# Fitting a nanobody to a carboxymuconolactone decarboxylase-like protein

Charged side chains are comfortable in water, so a binder that covers them must offer something in return. This site, on a bacterial carboxymuconolactone decarboxylase-like domain-containing protein, poses that problem: its helices mix acidic and basic residues with aromatic and aliphatic ones. All structures and binding effects described here are inferred by computation rather than observed.

Target: MGGQAVMEKLYGKEYADTVIKRLNDLNPEFARIALEIGYDQFWARSVLSTREKSLLTIAALIAQGREEQTKIHMRGFLESGGKLIELEEALLHLIVYCGFPASMTAFTHLNAVKTDMGL

Starting nanobody: QVKLEESGGGLVQAGRSLRLSCAASEHLSKFWIIGWFRQAPGKERESVAVILTLEDYASYADSVKGRFTISRDNAKKTLYLQMNSLKPEDTAVYYCAASKSRRDDFKSWGQGTQVTVSS

Computed backbone of the complex, before any changes:
């Protein structure tokens, strides 16, 4: 399954196509690597569930301070069946490993996502 | 239910401009992707311009790049399409459409507004 096909299965065709256009606008080689390595090779792997990979991705993004990507993946987690309480517990857990400021910022991002989703 | 309502269509001479509006029943931030589609008589519906709402990234069909601009006013829950240098080939029914969830793939549609460009 190629990287574009993996994205289409995860996100639907129109959203996937638009994200791919955005990646190519940044840099075609970056887009190729994202599709061929990120999606085709890592998101397609099955030992960890998509939910487990999503939580790992969110944690890494929080540690890096990536507001936009953190919000995107938080919303994706919730829309794919992840529970709000699970995400809140993950953020509390991250206090020990990322510190209070990073977790506080992450809760701010989660609250924005909750508002956008009408939770 | 998400409600989308287009307005601003009409008859216009080639080379002139027209601005379409789409009023949404919800804040635009609640959609993963929202945009404009069009369908000319006897043709398949095609994407014209879309916005990835969280990324704030606009993508355009090649046929309209440089002539059309998609924009939004989140406070008014309104999406716009500014159409400049109109051509007879732009004649179509224009629809506003949105995906509320990532895998929704544009399941929310407006009723459409007719744009007719005379030569």
């Amino acid at each position: 399954m190629g990287g574009q096909a993996v994205m289409e299965k995860l996100y639907g065709k129109e959203y996937a196509d638009t994200v791919i256009k955005r990646l190519n606008d940044l840099n075609p080689e970056f887009a190729r690597i994202a599709l061929e390595i990120g999606y085709d090779q890592f998101w397609a792997r099955s030992v960890l569930s998509t939910r487990e990979k999503s939580l790992l991705t969110i944690a890494a993004l929080i540690a890096q301070g990536r507001e936009e990507q953190t919000k995107i993946h938080m919303r994706g987690f919730l829309e794919s069946g992840g529970k709000l309480i699970e995400l809140e517990e993950a953020l509390l857990h991250l206090i020990v490993y990322c510190g209070f400021p990073a977790s506080m910022t992450a809760f701010t991002h989660l609250n924005a996502v909750k508002t956008d989703m009408g939770l | 239910q998400v409600k989308l309502e287009e307005s601003g269509g009409g008859l216009v001479q080639a080379g002139r401009s027209l601005r379409l509006s789409c009023a949404a029943s919800e804040h635009l931030s609640k959609f993963w992707i929202i945009g404009w589609f069009r369908q000319a008589p006897g043709k398949e519906r095609e994407s014209v311009a879309v916005i990835l709402t969280l990324e704030d990234y606009a993508s355009y069909a090649d046929s309209v790049k440089g002539r059309f601009t998609i924009s939004r006013d989140n406070a008014k829950k309104t999406l716009y399409l500014q159409m400049n240098s109109l051509k007879p080939e732009d004649t179509a029914v224009y629809y506003c459409a949105a995906s509320k969830s990532r895998r929704d793939d544009f399941k929310s549609w407006g009723q459409g507004t007719q744009v007719t460009v005379s030569s």

Numbering is sequential along each chain, not by an antibody scheme. Mutations are always in the binder, and each variant is compared with the parent sequence, the best design so far.

## Phenylalanine 106 to serine

Phe106, in CDR3, rests against target Glu14. In a word, the prediction for serine is better, and this variant becomes the parent sequence. Ser106 makes no lasting contact, but binder Lys107 gains a salt bridge to Glu14. Removing the ring may let the charges pair.

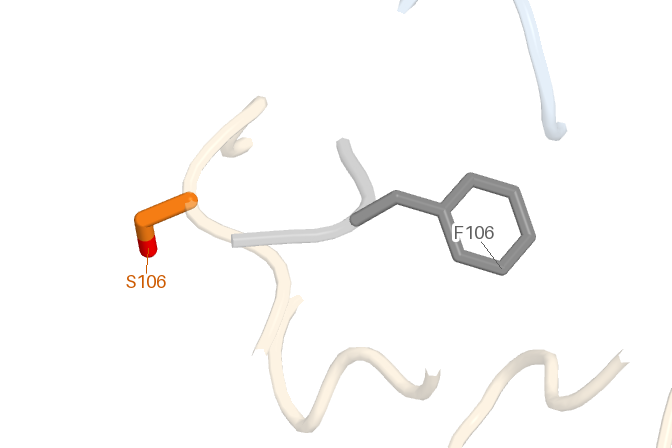
Phenylalanine 106 to serine, with the old binder overlaid on the new pose, the old side chain gray and the new orange; target residues, blue in other close-ups, are too distant to appear. Each close-up shows one of several predicted models, with close polar atoms joined by dashes; some don't hold up in repeat predictions, and the text doesn't count them.

## Serine 29 to glycine, isoleucine 33 to methionine

In CDR1, Ser29 hydrogen-bonds to target Asp116 and, through its backbone, to Arg75. Ile33 lies against target Glu14. The predicted effect on affinity is detrimental. Met33 reaches target Glu14, Tyr15 and Thr18, but Gly29 has no hydroxyl to offer Asp116, a loss the wider packing may not repay.

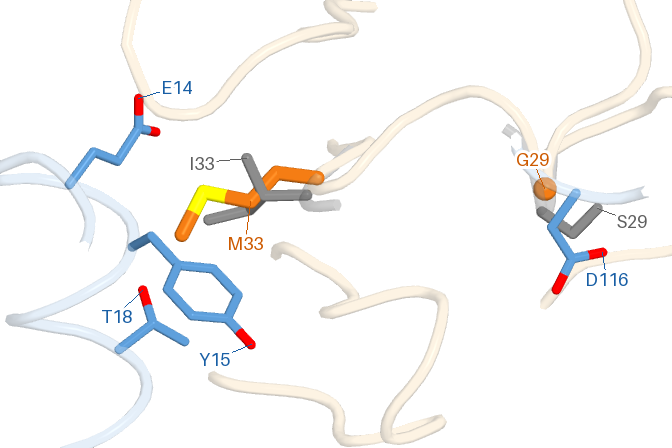
Serine 29 to glycine and isoleucine 33 to methionine, with target Glu14, Tyr15, Thr18 and Asp116.

## Tryptophan 32 to tyrosine, tyrosine 57 to phenylalanine

Trp32 contacts target Tyr15, Ile72, Arg75 and Gly76 and hydrogen-bonds to Glu79. Tyr57, in CDR2, lies along target Thr18 and Arg22 and hydrogen-bonds to Asp25. With both mutations in place, the binder is predicted to fall far below the parent sequence. No reliable pose emerges. Either the smaller ring at 32 or the missing hydroxyl at 57 could be responsible.

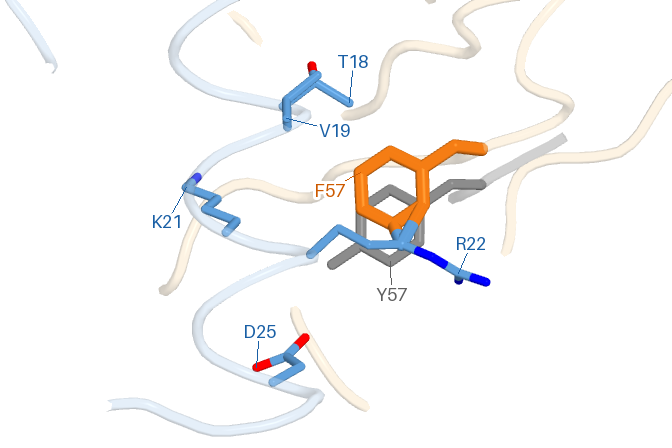
Tyrosine 57 to phenylalanine, with target Thr18, Val19, Lys21, Arg22 and Asp25.

## Arginine 103 to lysine

Arg103, in CDR3, only grazes target Tyr11. The prediction is best summed up as neutral, and the parent sequence stays. Lysine keeps the charge and the faint contact, so little appears to change.

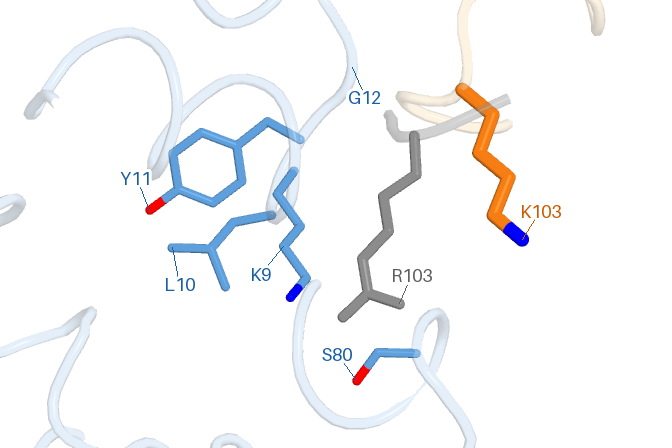
Arginine 103 to lysine, with target Lys9, Leu10, Tyr11, Gly12 and Ser80.

## Serine 29 to glycine, arginine 103 to lysine

Ser29 bonds to target Arg75 and Asp116, while Arg103 brushes Tyr11. The expected effect on affinity is unfavorable. Lys103 still brushes Tyr11 and was neutral alone, which points to Gly29 and its missing bond to Asp116.

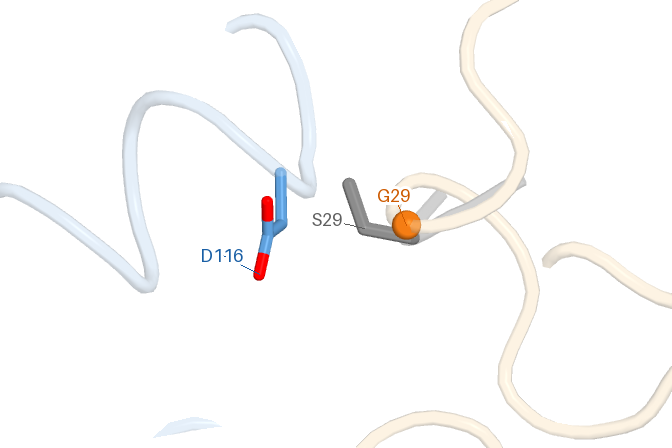
Serine 29 to glycine, with target Asp116.

## Glutamate 55 to tyrosine

Glu55, in CDR2, hydrogen-bonds to target Tyr15 and sits against Arg22 and Ile72. With tyrosine in place, the modelled binder does far worse than the parent sequence. Its position on the target becomes uncertain. A bulky, neutral ring probably cannot replace a carboxylate that accepts a hydrogen bond beside a positive charge.

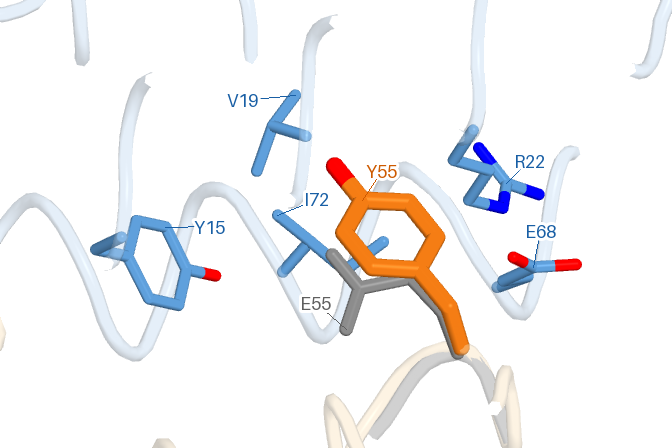
Glutamate 55 to tyrosine, with target Tyr15, Val19, Arg22, Glu68 and Ile72.

## Serine 29 to glycine

Ser29, the partner of target Arg75 and Asp116, now changes alone. The prediction, in short, is worse. The backbone bond to Arg75 survives and binder Arg102 gains packing on target Glu79, but the Asp116 bond disappears. The hydroxyl seems useful in this parent sequence.

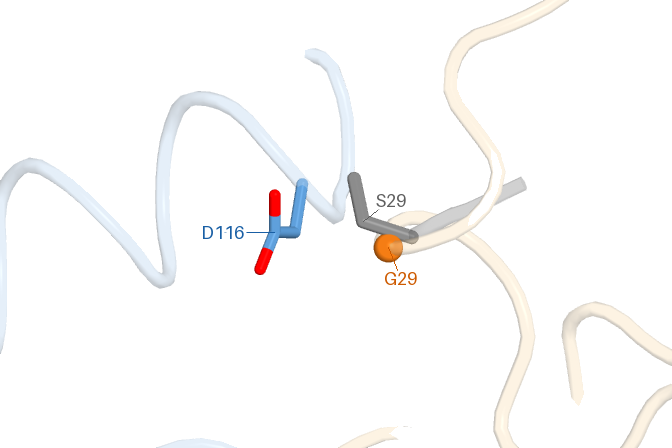
Serine 29 to glycine, with target Asp116.

## Lysine 30 to arginine

Lys30, in CDR1, bonds to target Arg75 through its backbone and leans on Asp116. No effect on affinity is expected, so the parent sequence is kept. Arginine preserves both interactions, suggesting that either long, positive side chain suits this acidic neighbor.

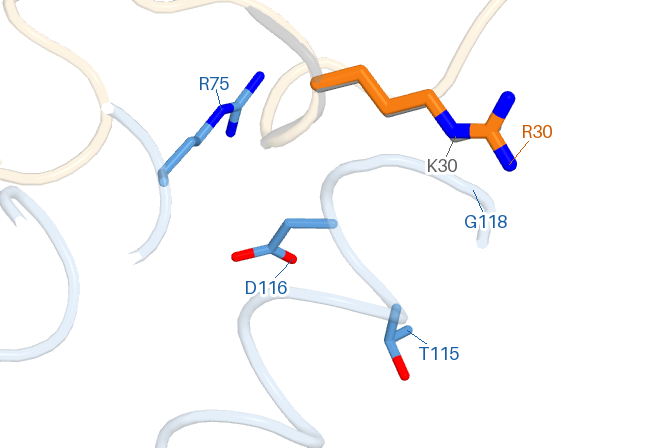
Lysine 30 to arginine, with target Arg75, Thr115, Asp116 and Gly118.

## Leucine 52 to valine, lysine 107 to glutamine

Leu52, in CDR2, nestles against target Tyr15, Thr18 and Val19, and Lys107 pairs with Glu14. With these mutations, the binder is predicted to underperform the parent sequence by a wide margin. It has no dependable pose. Valine shortens a hydrophobic side chain and glutamine removes a charge, and this variant cannot separate the effects.

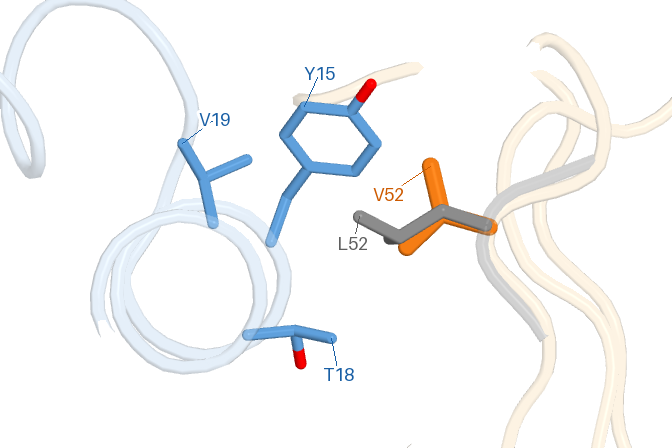
Leucine 52 to valine, with the variant overlaid on the earlier design's pose beside target Tyr15, Thr18 and Val19.

## Serine 101 to arginine, arginine 103 to lysine

In CDR3, Ser101 scarcely reaches target Glu79, and Arg103 scarcely reaches Tyr11. The computed verdict is better, and both mutations enter the parent sequence. Arg101 lies against Glu79 and hydrogen-bonds to its backbone. Lys103 settles onto Tyr11 and bonds to the backbone of target Lys9. Since Lys103 alone was neutral, the long reach of Arg101 probably drives the gain, perhaps with the lysine's help.

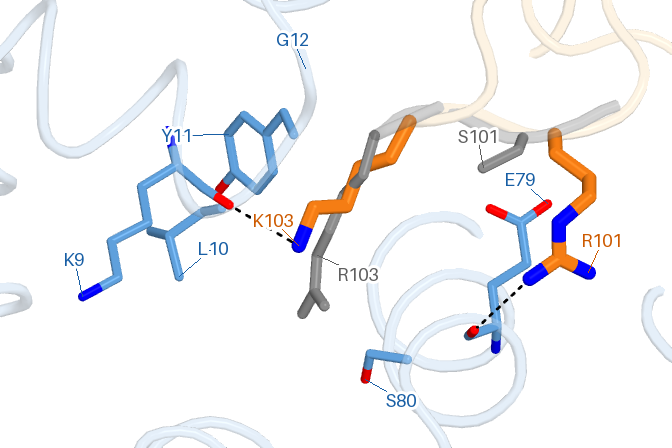
Serine 101 to arginine and arginine 103 to lysine, with target Lys9, Leu10, Tyr11, Gly12, Glu79 and Ser80.

## Isoleucine 33 to methionine

Ile33 rests on target Glu14. The predicted effect on affinity is strongly detrimental. Met33 hardly touches Glu14. Binder Trp32 leaves target Ile72 and Arg75 and meets Glu14, Lys30 loses its bond to Arg75, and Leu54 picks up target Lys71. The branched isoleucine may help hold CDR1 in register.

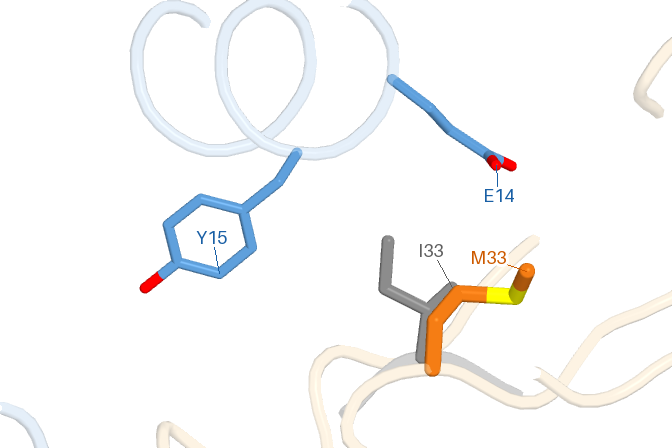
Isoleucine 33 to methionine, with target Glu14 and Tyr15.

## Serine 29 to glycine, alongside Arg101 and Lys103

Ser29 still bonds to target Arg75 and Asp116. With glycine in place, predicted binding falls far short of the parent sequence. Only the Arg75 bond remains. Losing the Asp116 bond is again a plausible cost, though the contacts do not explain the larger penalty.

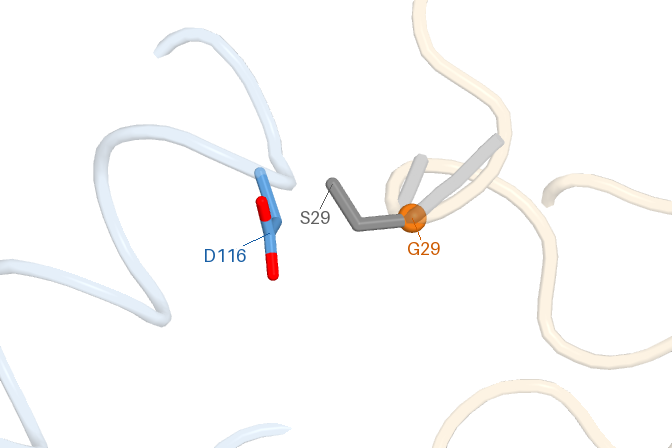
Serine 29 to glycine, with target Asp116.

## Leucine 52 to valine

Leu52 covers target Tyr15, Thr18 and Val19. The prediction comes out far worse. Even with Lys107 intact, no trustworthy pose is found. Valine, a carbon shorter and branched nearer the backbone, probably cannot fill this largely nonpolar patch.

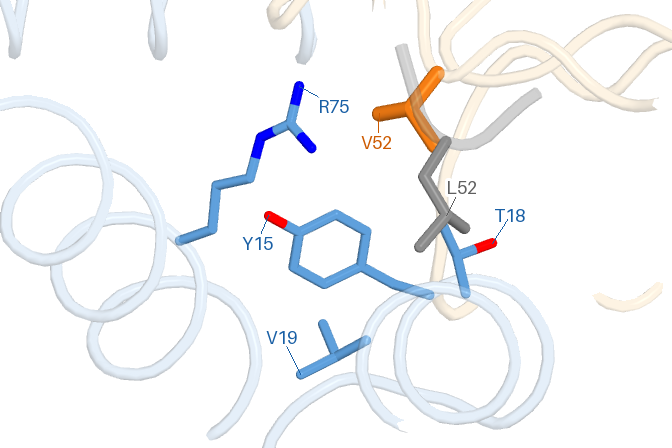
Leucine 52 to valine, with target Tyr15, Thr18, Val19 and Arg75.

## Serine 29 to glycine, serine 106 to tyrosine

Ser29 bonds to target Arg75 and Asp116, whereas Ser106 has no stable partner. The predicted effect on affinity is beneficial, and this variant becomes the parent sequence.

Gly29 keeps only the Arg75 bond. Tyr106 packs against target Glu14, which loses its contact with binder Ile33 and its salt bridge to Lys107. Ile33 now meets target Thr18, Lys103 meets Gly12, and Asp105 bonds to the backbone of Lys13. Glycine alone was very costly in the same background, so tyrosine appears to supply the gain. Because replacing phenylalanine here also helped, the benefit probably depends on the surrounding loop rather than on a ring as such.

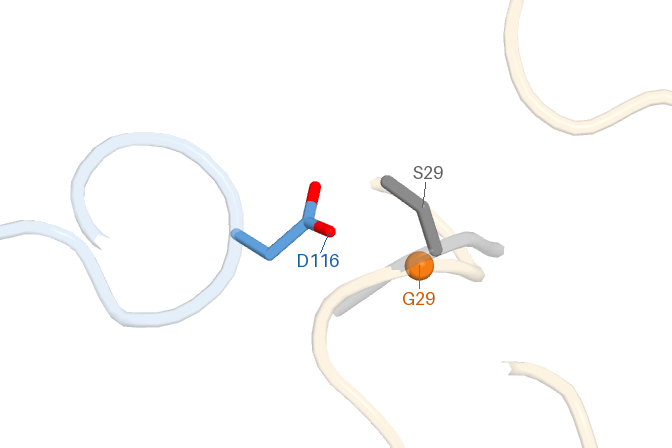
Serine 29 to glycine, with target Asp116.

## Tyrosine 57 to arginine, aspartate 105 to tyrosine

Tyr57 spans target Thr18, Arg22 and Asp25. Asp105, in CDR3, bonds to the backbone of target Lys13 and Glu14. With both replaced, the binder is expected to trail the parent sequence badly. No convincing pose remains. Arg57 may be repelled by Arg22, or Tyr105 may be unable to reproduce the backbone bonds.

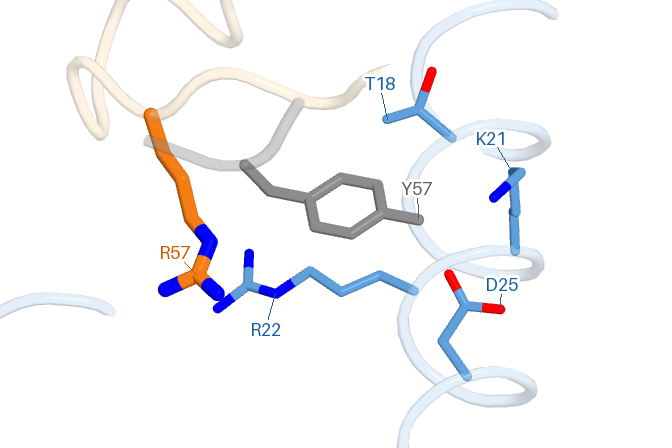
Tyrosine 57 to arginine, with target Thr18, Lys21, Arg22 and Asp25.

## Lysine 30 to glutamate, lysine 103 to valine

Lys30 contacts target Arg75 and Asp116. Lys103 bonds to the backbone of target Lys9 and runs along Leu10, Tyr11 and Gly12. The prediction, briefly, is much worse.

Glu30 keeps its contacts but brings negative charge beside Asp116. Val103 retains only Tyr11 and Gly12. Binder Arg101 loses its bond to the Glu79 backbone, although Asp105 gains packing on target Gly12 and Lys13. Charge repulsion and lost hydrogen bonds could both contribute.

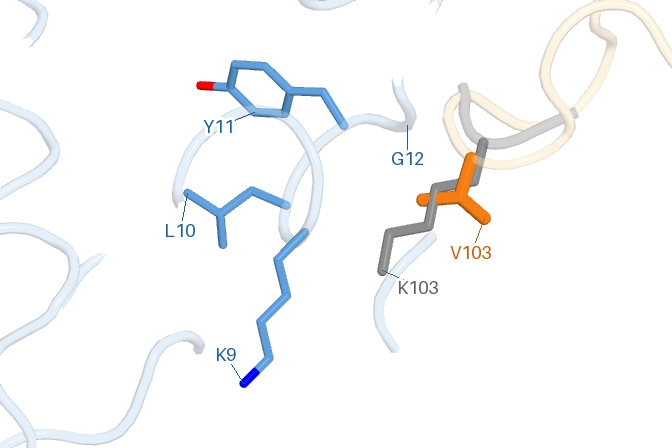
Lysine 103 to valine, with target Lys9, Leu10, Tyr11 and Gly12.

## Glycine 29 to glutamine

Gly29 bonds to target Arg75 through its backbone. No change in affinity is predicted, and the parent sequence stands. Gln29 keeps that bond and touches Asp116 without hydrogen-bonding to it, so mere contact there seems to add little.

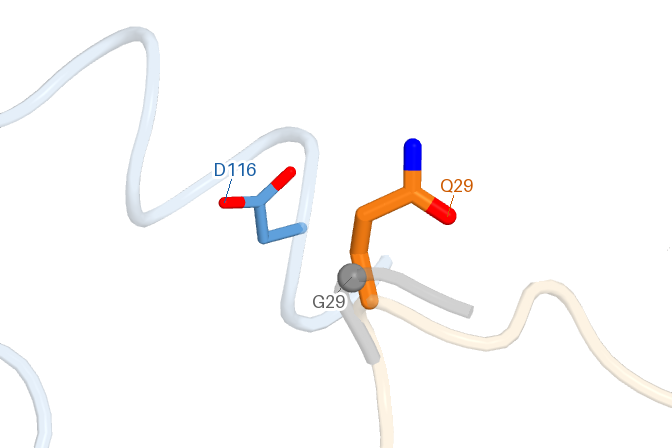
Glycine 29 to glutamine, with target Asp116.

## Arginine 102 to tyrosine, tyrosine 106 to isoleucine

Arg102, in CDR3, lies against target Tyr11 and Tyr15, and its backbone bonds to Glu79. Tyr106 covers target Glu14. With these mutations in place, the binder is predicted to rank far beneath the parent sequence. The pose is unresolved. Arginine suits aromatic neighbors, so its loss may matter, but so may the loss of the ring at 106.

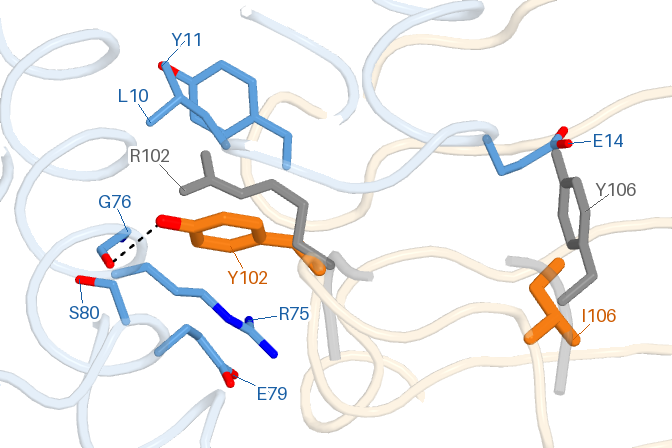
Arginine 102 to tyrosine and tyrosine 106 to isoleucine, with target Leu10, Tyr11, Glu14, Arg75, Gly76, Glu79 and Ser80.

## What the target asks of a binder

The best design differs from the start by Gly29, Arg101, Lys103 and Tyr106. It is predicted to bind far better, with a confidently modelled interface.

Final nanobody: QVKLEESGGGLVQAGRSLRLSCAASEHLGKFWIIGWFRQAPGKERESVAVILTLEDYASYADSVKGRFTISRDNAKKTLYLQMNSLKPEDTAVYYCAASKRRKDDYKSWGQGTQVTVSS

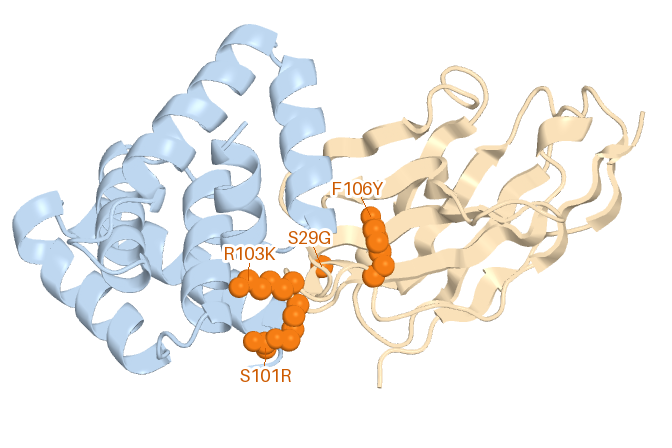
The final complex, with the target pale blue, the binder pale orange and side chains that differ from the start as orange spheres.

The predictions favor keeping binder Leu52 on target Tyr15, Thr18 and Val19, Glu55 bonded to Tyr15, and the branched Ile33. They also favor retaining Trp32 between target Tyr15 and Glu79, Tyr57 by Asp25, Arg102 by Tyr11 and Asp105 at the Lys13 backbone, although these were changed only in pairs.

The predicted gains lie in CDR3: arginine at 101 reaching target Glu79, accompanied by lysine at 103 reaching the Lys9 backbone, and, in that setting, tyrosine at 106 against Glu14. Position 30 accepts lysine or arginine beside target Asp116. At 29, glycine is tolerated only in the design carrying Tyr106, where glutamine does equally well.

The predictions argue against valine at 52, tyrosine at 55, methionine at 33 and removing the Ser29 hydroxyl alone. Less certainly, they discourage giving up the positive charges at 30, 102 and 103.